# Designing a minibinder for the tail terminator

The target is the tail terminator: MRPAVQPADAAQLVKDWLKPVVATRFPSVAVRLEHDDNWALGSDPELVVFDDSGPLDQWPVNTRPTIRVTSWTTGRDLQYIHHALGLMLCNRIPGIASVLPGTAVLETRDSKTGADLASFTVRTRVRTIAL

The starting minibinder is: NRLRELRRAYRAAARATRRSKREFRDWFNSPEGENWFSSRDQSPLKNPRKTADVEVAAGDELERALREEAAEHQ

Modelled complex:
């Protein structure tokens, strides 16, 4: 079943906006919608943006997606996730009506790669796109 | 009546959140914010999360009521 309108893809909108604004200070940082399976210790830092909304939030139309941003770094280095969070809370992202804070910055370690991970969420409200 | 009350509560929460976000932006543009923004380690975050949690809860309640109304018309 398809709704009469389609919500904007918030993760795509955030990624497309975040990549150039982060690159101003960190030209080597990758910004992706999905983690690079080839990432390993020694790789450039990576920011991954994805829709972390629950199943009930997506039915039938999710106009308030929860977006998670995760940094992957070699060793503990929170400057990239702090930069992303600050930029997202302080600026207007085209196509996104509002951005509200979610979780604090939470850290974990990826046991497969040994990478240090840090993430936050934001709650968004997106504009619908007429089909 | 109930939808009007829920809309009013949401708007009030949204106003509080906008004020908190302005305060966060002022902090972000200050020297203290720049230190946090550049920090490689955990640092205290001046975060408008408390008011945002209230706005999210009010918005969820409003959205639930709207979904229930839509279901009643199918």
């Amino acid at each position: 079943m398809r709704p009469a309108v389609q919500p904007a893809d918030a993760a795509q909108l955030v990624k497309d906006w975040l990549k150039p604004v982060v690159a101003t200070r960190f030209p080597s940082v990758a910004v992706r919608l999905e983690h690079d399976d080839n990432w390993a210790l020694g790789s450039d830092p990576e920011l991954v943006v994805f829709d972390d909304s629950g199943p009930l939030d997506q039915w039938p139309v999710n106009t308030r997606p929860t977006i998670r941003v995760t940094s992957w770094t070699t060793g503990r280095d929170l400057q990239y996730i702090h930069h992303a969070l600050g930029l997202m809370l302080c600026n207007r992202i085209p196509g996104i009506a509002s951005v509200l804070p979610g979780t604090a910055v939470l850290e974990t370690r990826d046991s497969k790669t040994g990478a240090d991970l840090a993430s936050f969420t934001v709650r968004t409200r997106v504009r619908t796109i007429a089909l | 009546n109930r939808l009007r009350e829920l809309r009013r509560a949401y708007r009030a929460a949204a106003r509080a959140t906008r004020r908190s976000k302005r305060e966060f932006r002022d902090w972000f543009n200050s020297p203290e914010g720049e230190n946090w923004f550049s920090s490689r380690d955990q640092s205290p975050l001046k975060n408008p999360r408390k008011t945002a949690d209230v706005e999210v809860a009010a918005g969820d309640e409003l959205e639930r009521a709207l979904r229930e109304e839509a279901a009643e018309h199918q």

Every structure here is predicted, and every verdict on binding is computed from those modelled interfaces rather than measured.

## Helix 2 and the target's helical face

The first mutant carries F37S. In binder helix 2, F37 lies against target H82 and G86. The mutant is a far better predicted binder and becomes the working design. S37 sits against target Q79 and forms a backbone-to-backbone hydrogen bond with it, although the salt bridges from binder E34 and D41 to target R25 and R76 are lost. Removing the bulky ring may let the two backbones approach.

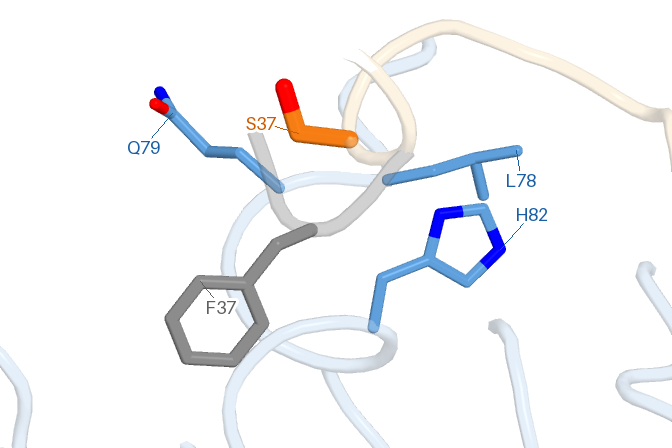
F37S near target L78, Q79 and H82, with the old binder laid onto the new pose, the old side chain gray, the new one orange and target residues blue. In every panel, a dashed line is a polar contact in that particular model; the description keeps to bonds found in a majority of the models.

## Helices 1 and 3 along L89, C90 and P101

Next come R25E, E34Y and D53T. Binder R25 rests on target C90, binder E34 grazes the target's own R25, and D53 forms a salt bridge with target R123. Together they are predicted to diminish binding greatly. The binder cannot be placed reliably, so its new contacts are unknown. The charge reversal and the removal of R123's acidic partner are both plausible causes.

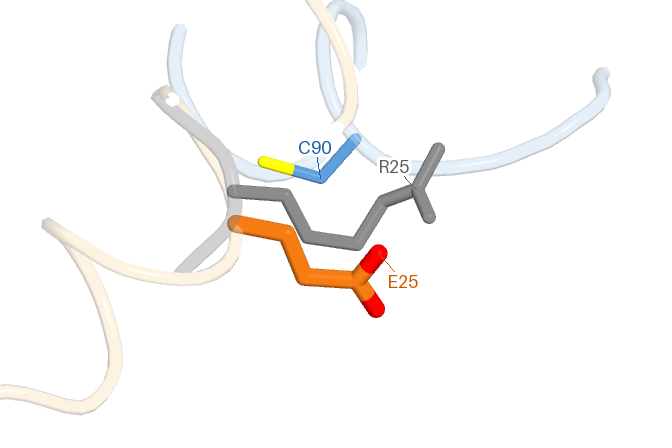
Binder R25E near target C90, with the mutant laid onto the earlier design's pose.

R49I and D53W both alter helix 3. Binder R49 lies along target P101, T103 and A104 and hydrogen-bonds to the G102 backbone, while D53 pairs with target R123. This is a much poorer predicted binder. The pose shifts, leaving I49 just brushing target L85 and L89, and W53 on P101. The original polar contacts may hold the helix in register.

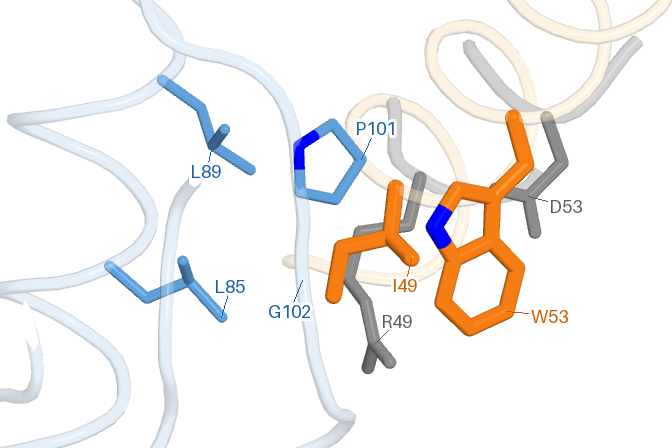
R49I and D53W with target L85, L89, P101 and G102, the old binder superposed on the new pose.

R25I changes only the helix 1 arginine that rests on target C90. Predicted binding diminishes sharply. Isoleucine still touches C90, and binder Q42 gains contact with target A104, so the contacts do not explain the drop. Arginine seems to supply something beyond packing, perhaps its charge.

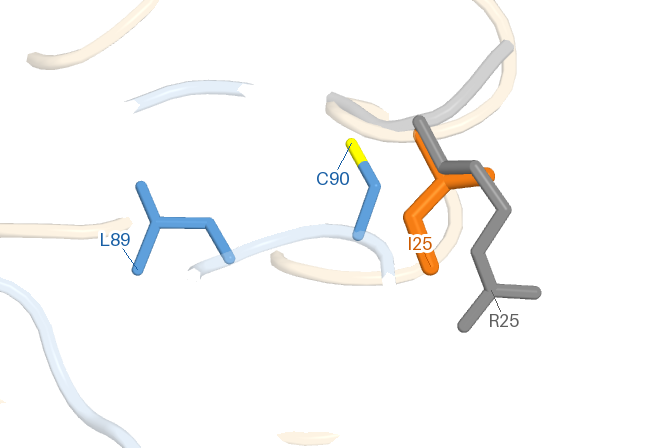
Binder R25I beside target L89 and C90.

L45N and P48V replace a helix 3 leucine lying on target L85 and a proline that scarcely reaches target P101. Predicted binding is essentially unchanged, and neither is kept. V48 settles onto P101, but N45 only skims target L85 and L89, and binder R49 loses its hydrogen bond to target G102. The gain and losses may cancel.

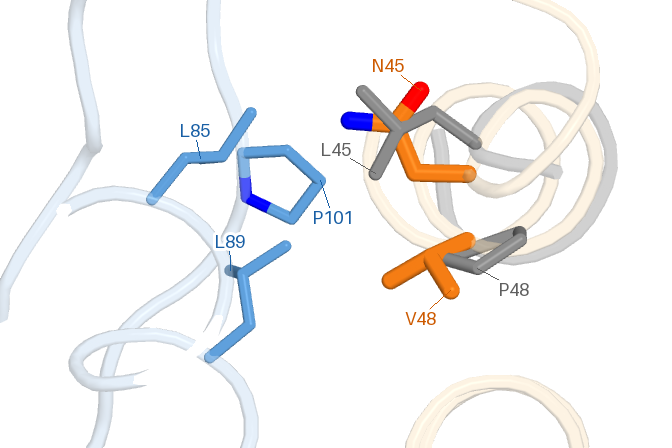
L45N and P48V with target L85, L89 and P101.

Another mutant combines F24K, S38Y and V56E. Binder F24, in helix 1, covers target G86, L89 and C90; S38 grazes target R76; and V56 leans on target R123. It is a far poorer predicted binder, with no dependable model of the complex. Putting a charged lysine on a nonpolar patch is a likely cause, though it is not tested alone.

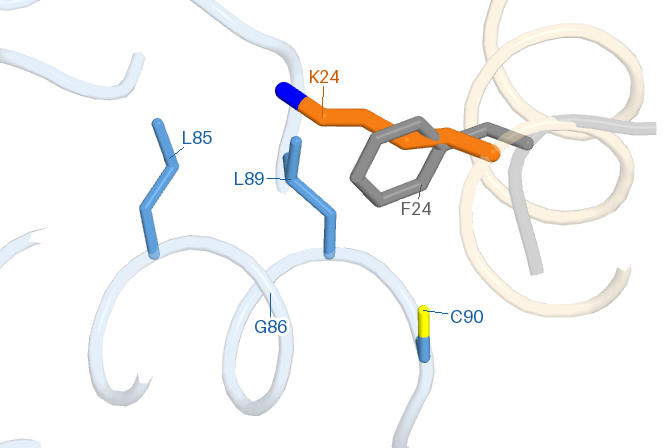
F24K near target L85, G86, L89 and C90, with the mutant laid onto the earlier design's pose.

P48L and E55Q change helix 3 residues that make only glancing contact with target P101 and L100, respectively. The pair is predicted to boost binding, and both join the working design. L48 packs against P101, while Q55 remains marginal. Binder S37 now hydrogen-bonds through its side chain to target H82 and the Q79 backbone. Leucine may cover P101 better and suit a helix better than proline, but its share of the gain is uncertain.

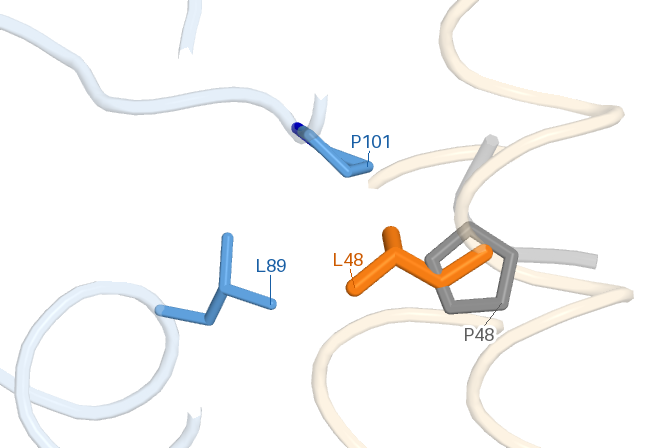
P48L beside target L89 and P101.

## Helix 2 around Q79 and H82, and the binder's outer positions

Now consider N1S with S37L. Binder N1 has no lasting contact with the target, whereas S37 holds those hydrogen bonds to Q79 and H82. The result is a poorer predicted binder. S1 stays free, L37 lies on target L78, and binder V56 leaves target R123. Leucine has no hydroxyl to replace serine's bonds, which probably matters in this setting.

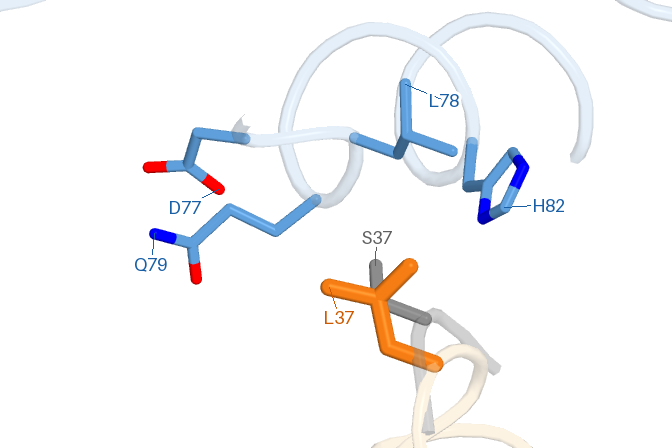
S37L among target D77, L78, Q79 and H82.

S37L is then paired with E69W, changing the same hydrogen-bonding serine and a helix 3 glutamate that lies off the interface. This combination is predicted to diminish binding. L37 touches target L78 and H82, W69 finds no stable partner, and binder F28 loses target L87. The new packing apparently does not repay the lost hydrogen bonds here.

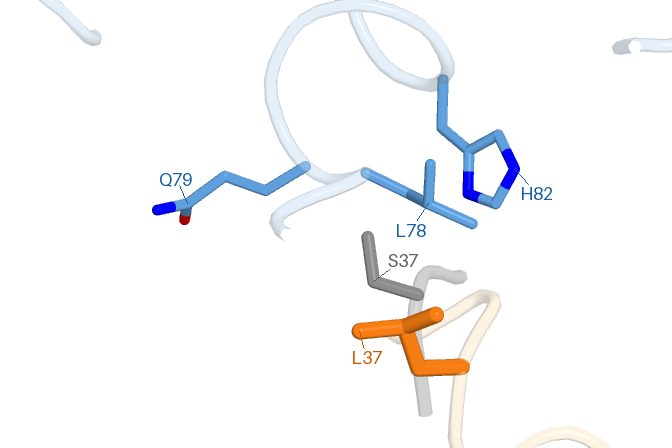
S37L with target L78, Q79 and H82.

A related mutant has S37L, S43R and E69W. Of the original binder residues, only S37 engages the target steadily, at Q79 and H82. It too is a poorer predicted binder than the working design. L37 rests on target H82 and bonds to it through the backbone, while R43 and W69 remain unengaged. The substitution these mutants share, S37L, is the likeliest cost.

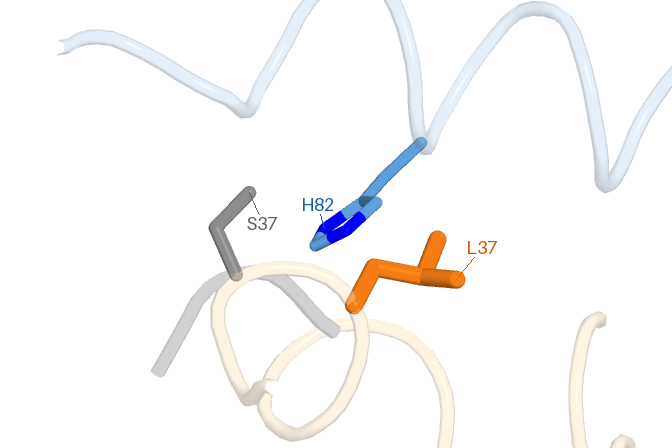
S37L beside target H82, with the old binder laid onto the new pose.

W36H and D60E alter a helix 2 tryptophan lying on target H82 and L85 and a helix 3 aspartate salt-bridged to target R64. Binding is predicted to diminish. Neither replacement holds a contact, and binder S37 loses its hydrogen bonds to target Q79 and H82. The large indole may brace this stretch of helix, although the lost salt bridge could also matter: keeping a charge does not guarantee keeping its partner.

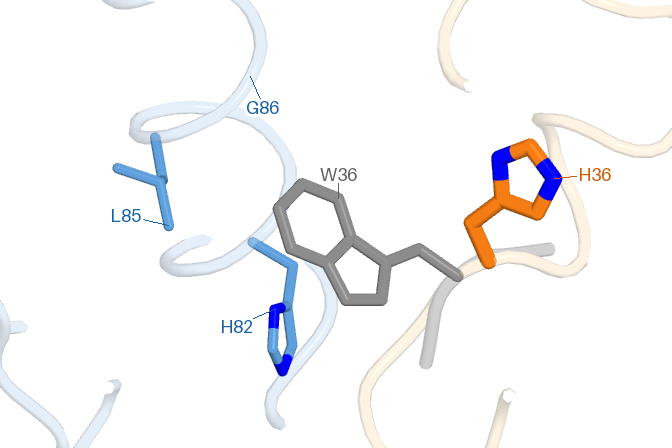
W36H near target H82, L85 and G86.

The next mutant joins S37L to Q42P. Binder S37 bonds to target Q79 and H82, and Q42, in the loop after helix 2, by now only brushes H82. This is a better predicted binder, and both substitutions are carried forward. L37 lightly touches target L78, Q79 and H82, and P42 has no persistent contact, but binder W36 and S39 gain hydrogen bonds to H82. Proline restricts the backbone and may shape the loop so that leucine is accommodated. Q42P is not tested alone, yet the contrast with the earlier S37L mutants suggests that a substitution's value depends on its neighbours.

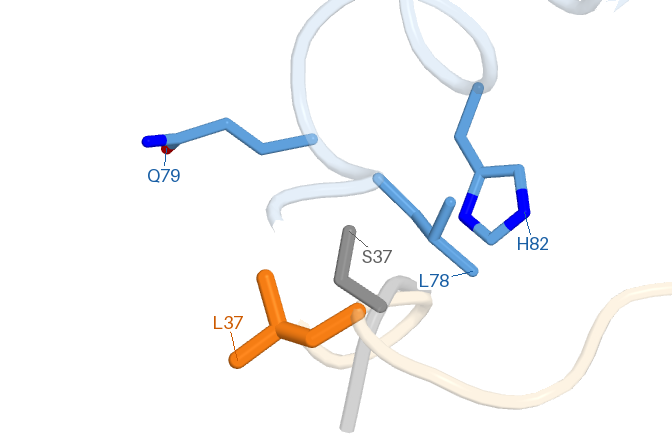
S37L alongside target L78, Q79 and H82.

A9E and E69W change positions in binder helices 1 and 3 that have no regular contact with the target. Predicted binding stays about level, and the working design is retained. Neither new residue engages the target, which probably explains the indifference, despite some rearranged contacts around binder S38 to R40.

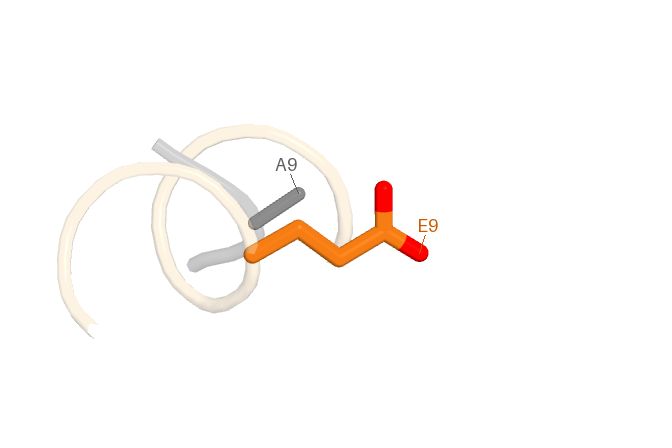
A9E, with no target residue close enough to be drawn.

## The L100 and P101 patch and the binder's loop

S39D and A52P come together. In the loop, the backbone of binder S39 hydrogen-bonds to target H82; in helix 3, A52 nestles against target L100 and P101. The pair is predicted to diminish binding severely. D39 forms a salt bridge with target R76 but also approaches the like-charged E107, and P52 keeps only the L100 contact. Charge repulsion, a helix distorted by proline, or both could be responsible.

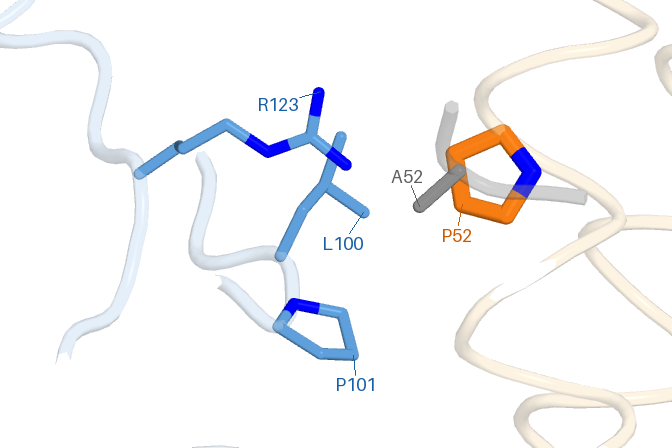
A52P with target L100, P101 and R123.

W27F, L48Y and E69W follow. Binder L48 sits on target P101, while W27, in helix 1, and E69 make no sustained contact. The mutant is a better predicted binder and becomes the working design. Y48 spans target L89 and P101, while F27 and W69 stay off the interface. Binder L37 gains packing and a backbone hydrogen bond with target Q79, and E34 regains its salt bridge to target R25, though binder K21 and W36 give up some contacts. The tyrosine's wider reach is a plausible reason, but no mutant isolates it.

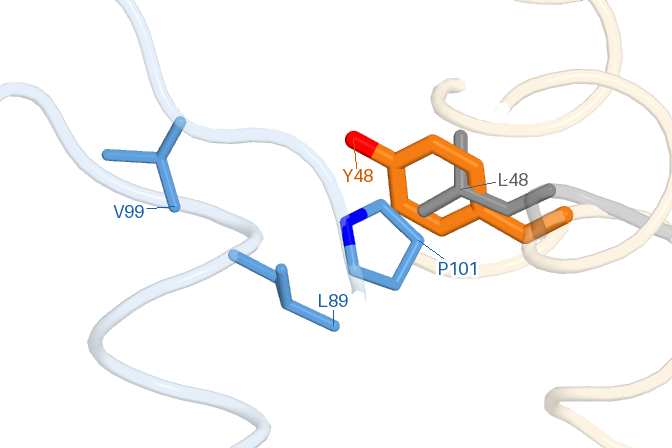
L48Y near target L89, V99 and P101.

R25E and A52L replace the binder arginine on target C90 and the alanine on target L100 and P101. A much poorer predicted binder results. Both new residues keep those partners, but binder E34 loses its salt bridge and L37 its backbone hydrogen bonds to target Q79 and H82. Leucine may be too bulky for the site. However, every mutant lacking binder R25 fares badly, so the charge reversal could be enough.

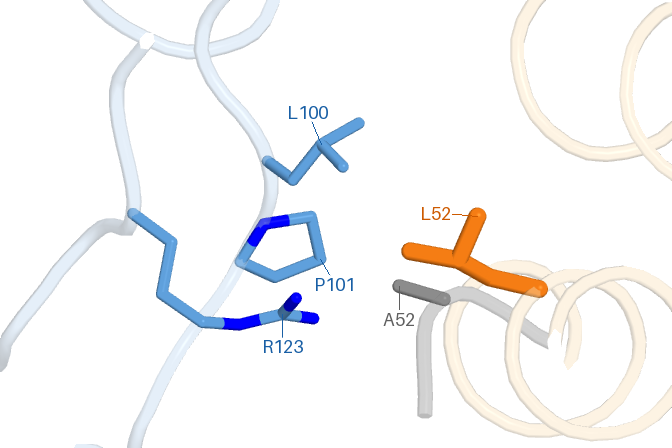
A52L beside target L100, P101 and R123.

## Helix 2 and the surrounding salt bridges

Consider K21N, E34G and R40K. Binder K21 grazes target L89, and E34 pairs with target R25. In the loop, R40 lies on target R76 and L78 and forms a salt bridge with E107. These substitutions are predicted to diminish binding. N21 hydrogen-bonds to the L89 backbone and the G34 backbone to target R25, but K40 has no settled contact and binder L37 loses its backbone bonds. The missing salt bridges, or a helix loosened by glycine, may account for the decline.

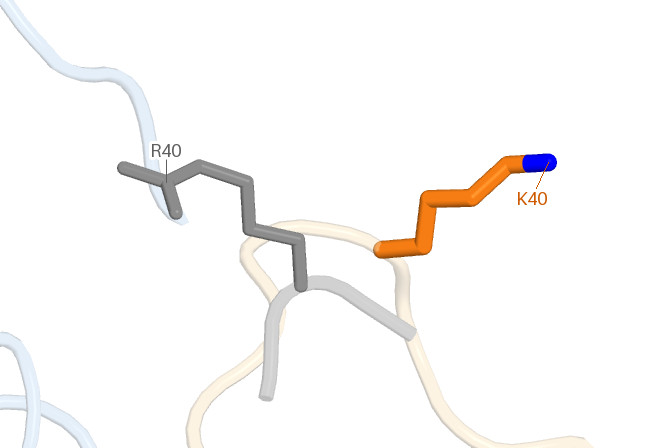
R40K, with the old binder laid onto the new pose and no target residue close enough to be drawn.

L37R is combined with E63L. Binder L37 touches target Q79, H82 and H83, with backbone hydrogen bonds to Q79 and H82, while E63 in helix 3 pairs with target R64. The mutant is a poorer predicted binder. R37 ends up near the like-charged target R25, and L63 holds no contact. Added repulsion and lost attraction probably both contribute.

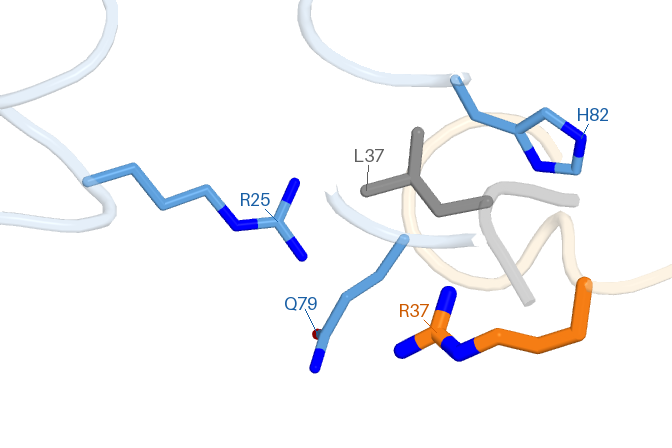
L37R near target R25, Q79 and H82, the old binder superposed on the new pose.

W36A trims the helix 2 tryptophan, which lies against target H82 and bonds to it through the backbone. On its own, this is predicted to diminish binding greatly. A36 has no steady partner, binder L37 loses its packing and backbone bond with target Q79, and F28 leaves target L87. The tryptophan therefore appears to position its neighbours as well as make its own contact.

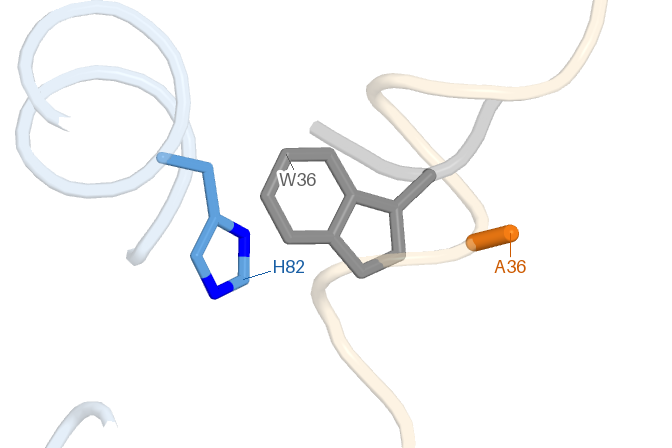
W36A beside target H82.

## The whole interface

The best design overall is the working design carrying W27F, F37L, Q42P, P48Y, E55Q and E69W relative to the start, and it is a far better predicted binder than the starting minibinder.

Its sequence is: NRLRELRRAYRAAARATRRSKREFRDFFNSPEGENWLSSRDPSPLKNYRKTADVQVAAGDELERALREWAAEHQ

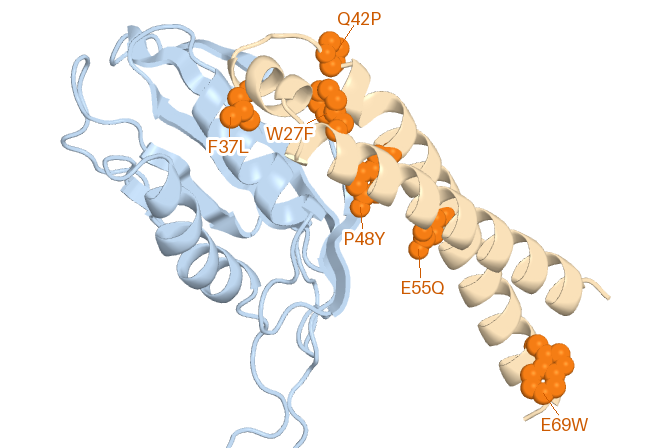
The whole final complex, with the target pale blue, the binder pale orange and the side chains that differ from the start as orange spheres.

In helix 1, the predictions favor aromatic binder residues F24 and F28 over the patch formed by target G86, L87, L89 and C90, with binder R25 alongside C90. In helix 2, they favor W36 against target H82. Binder R25 and W36 have the clearest support, since replacing either alone sharply diminishes predicted binding. Position 37 does well when its backbone can approach target Q79 and H82: serine is much preferred to the starting phenylalanine, and leucine is favored only in designs that also have P42.

Along helix 3, the favored arrangement puts a large side chain, leucine or tyrosine, at binder position 48 against target P101. Binder R49 lies along target P101 to A104, and a small alanine at position 52 fits against target L100 and P101. Complementary charges surround this packing, with binder E34, R40, D53 and E63 meeting target R25, E107, R123 and R64, respectively. These preferences are less certain because they come from combined substitutions.

The predictions argue most directly against shrinking binder W36 or replacing binder R25. More tentatively, they disfavor positive charge at binder positions 24 and 37, proline or bulk at 52, hydrophobic replacements at 49 and 53, and removal of the surrounding salt bridges.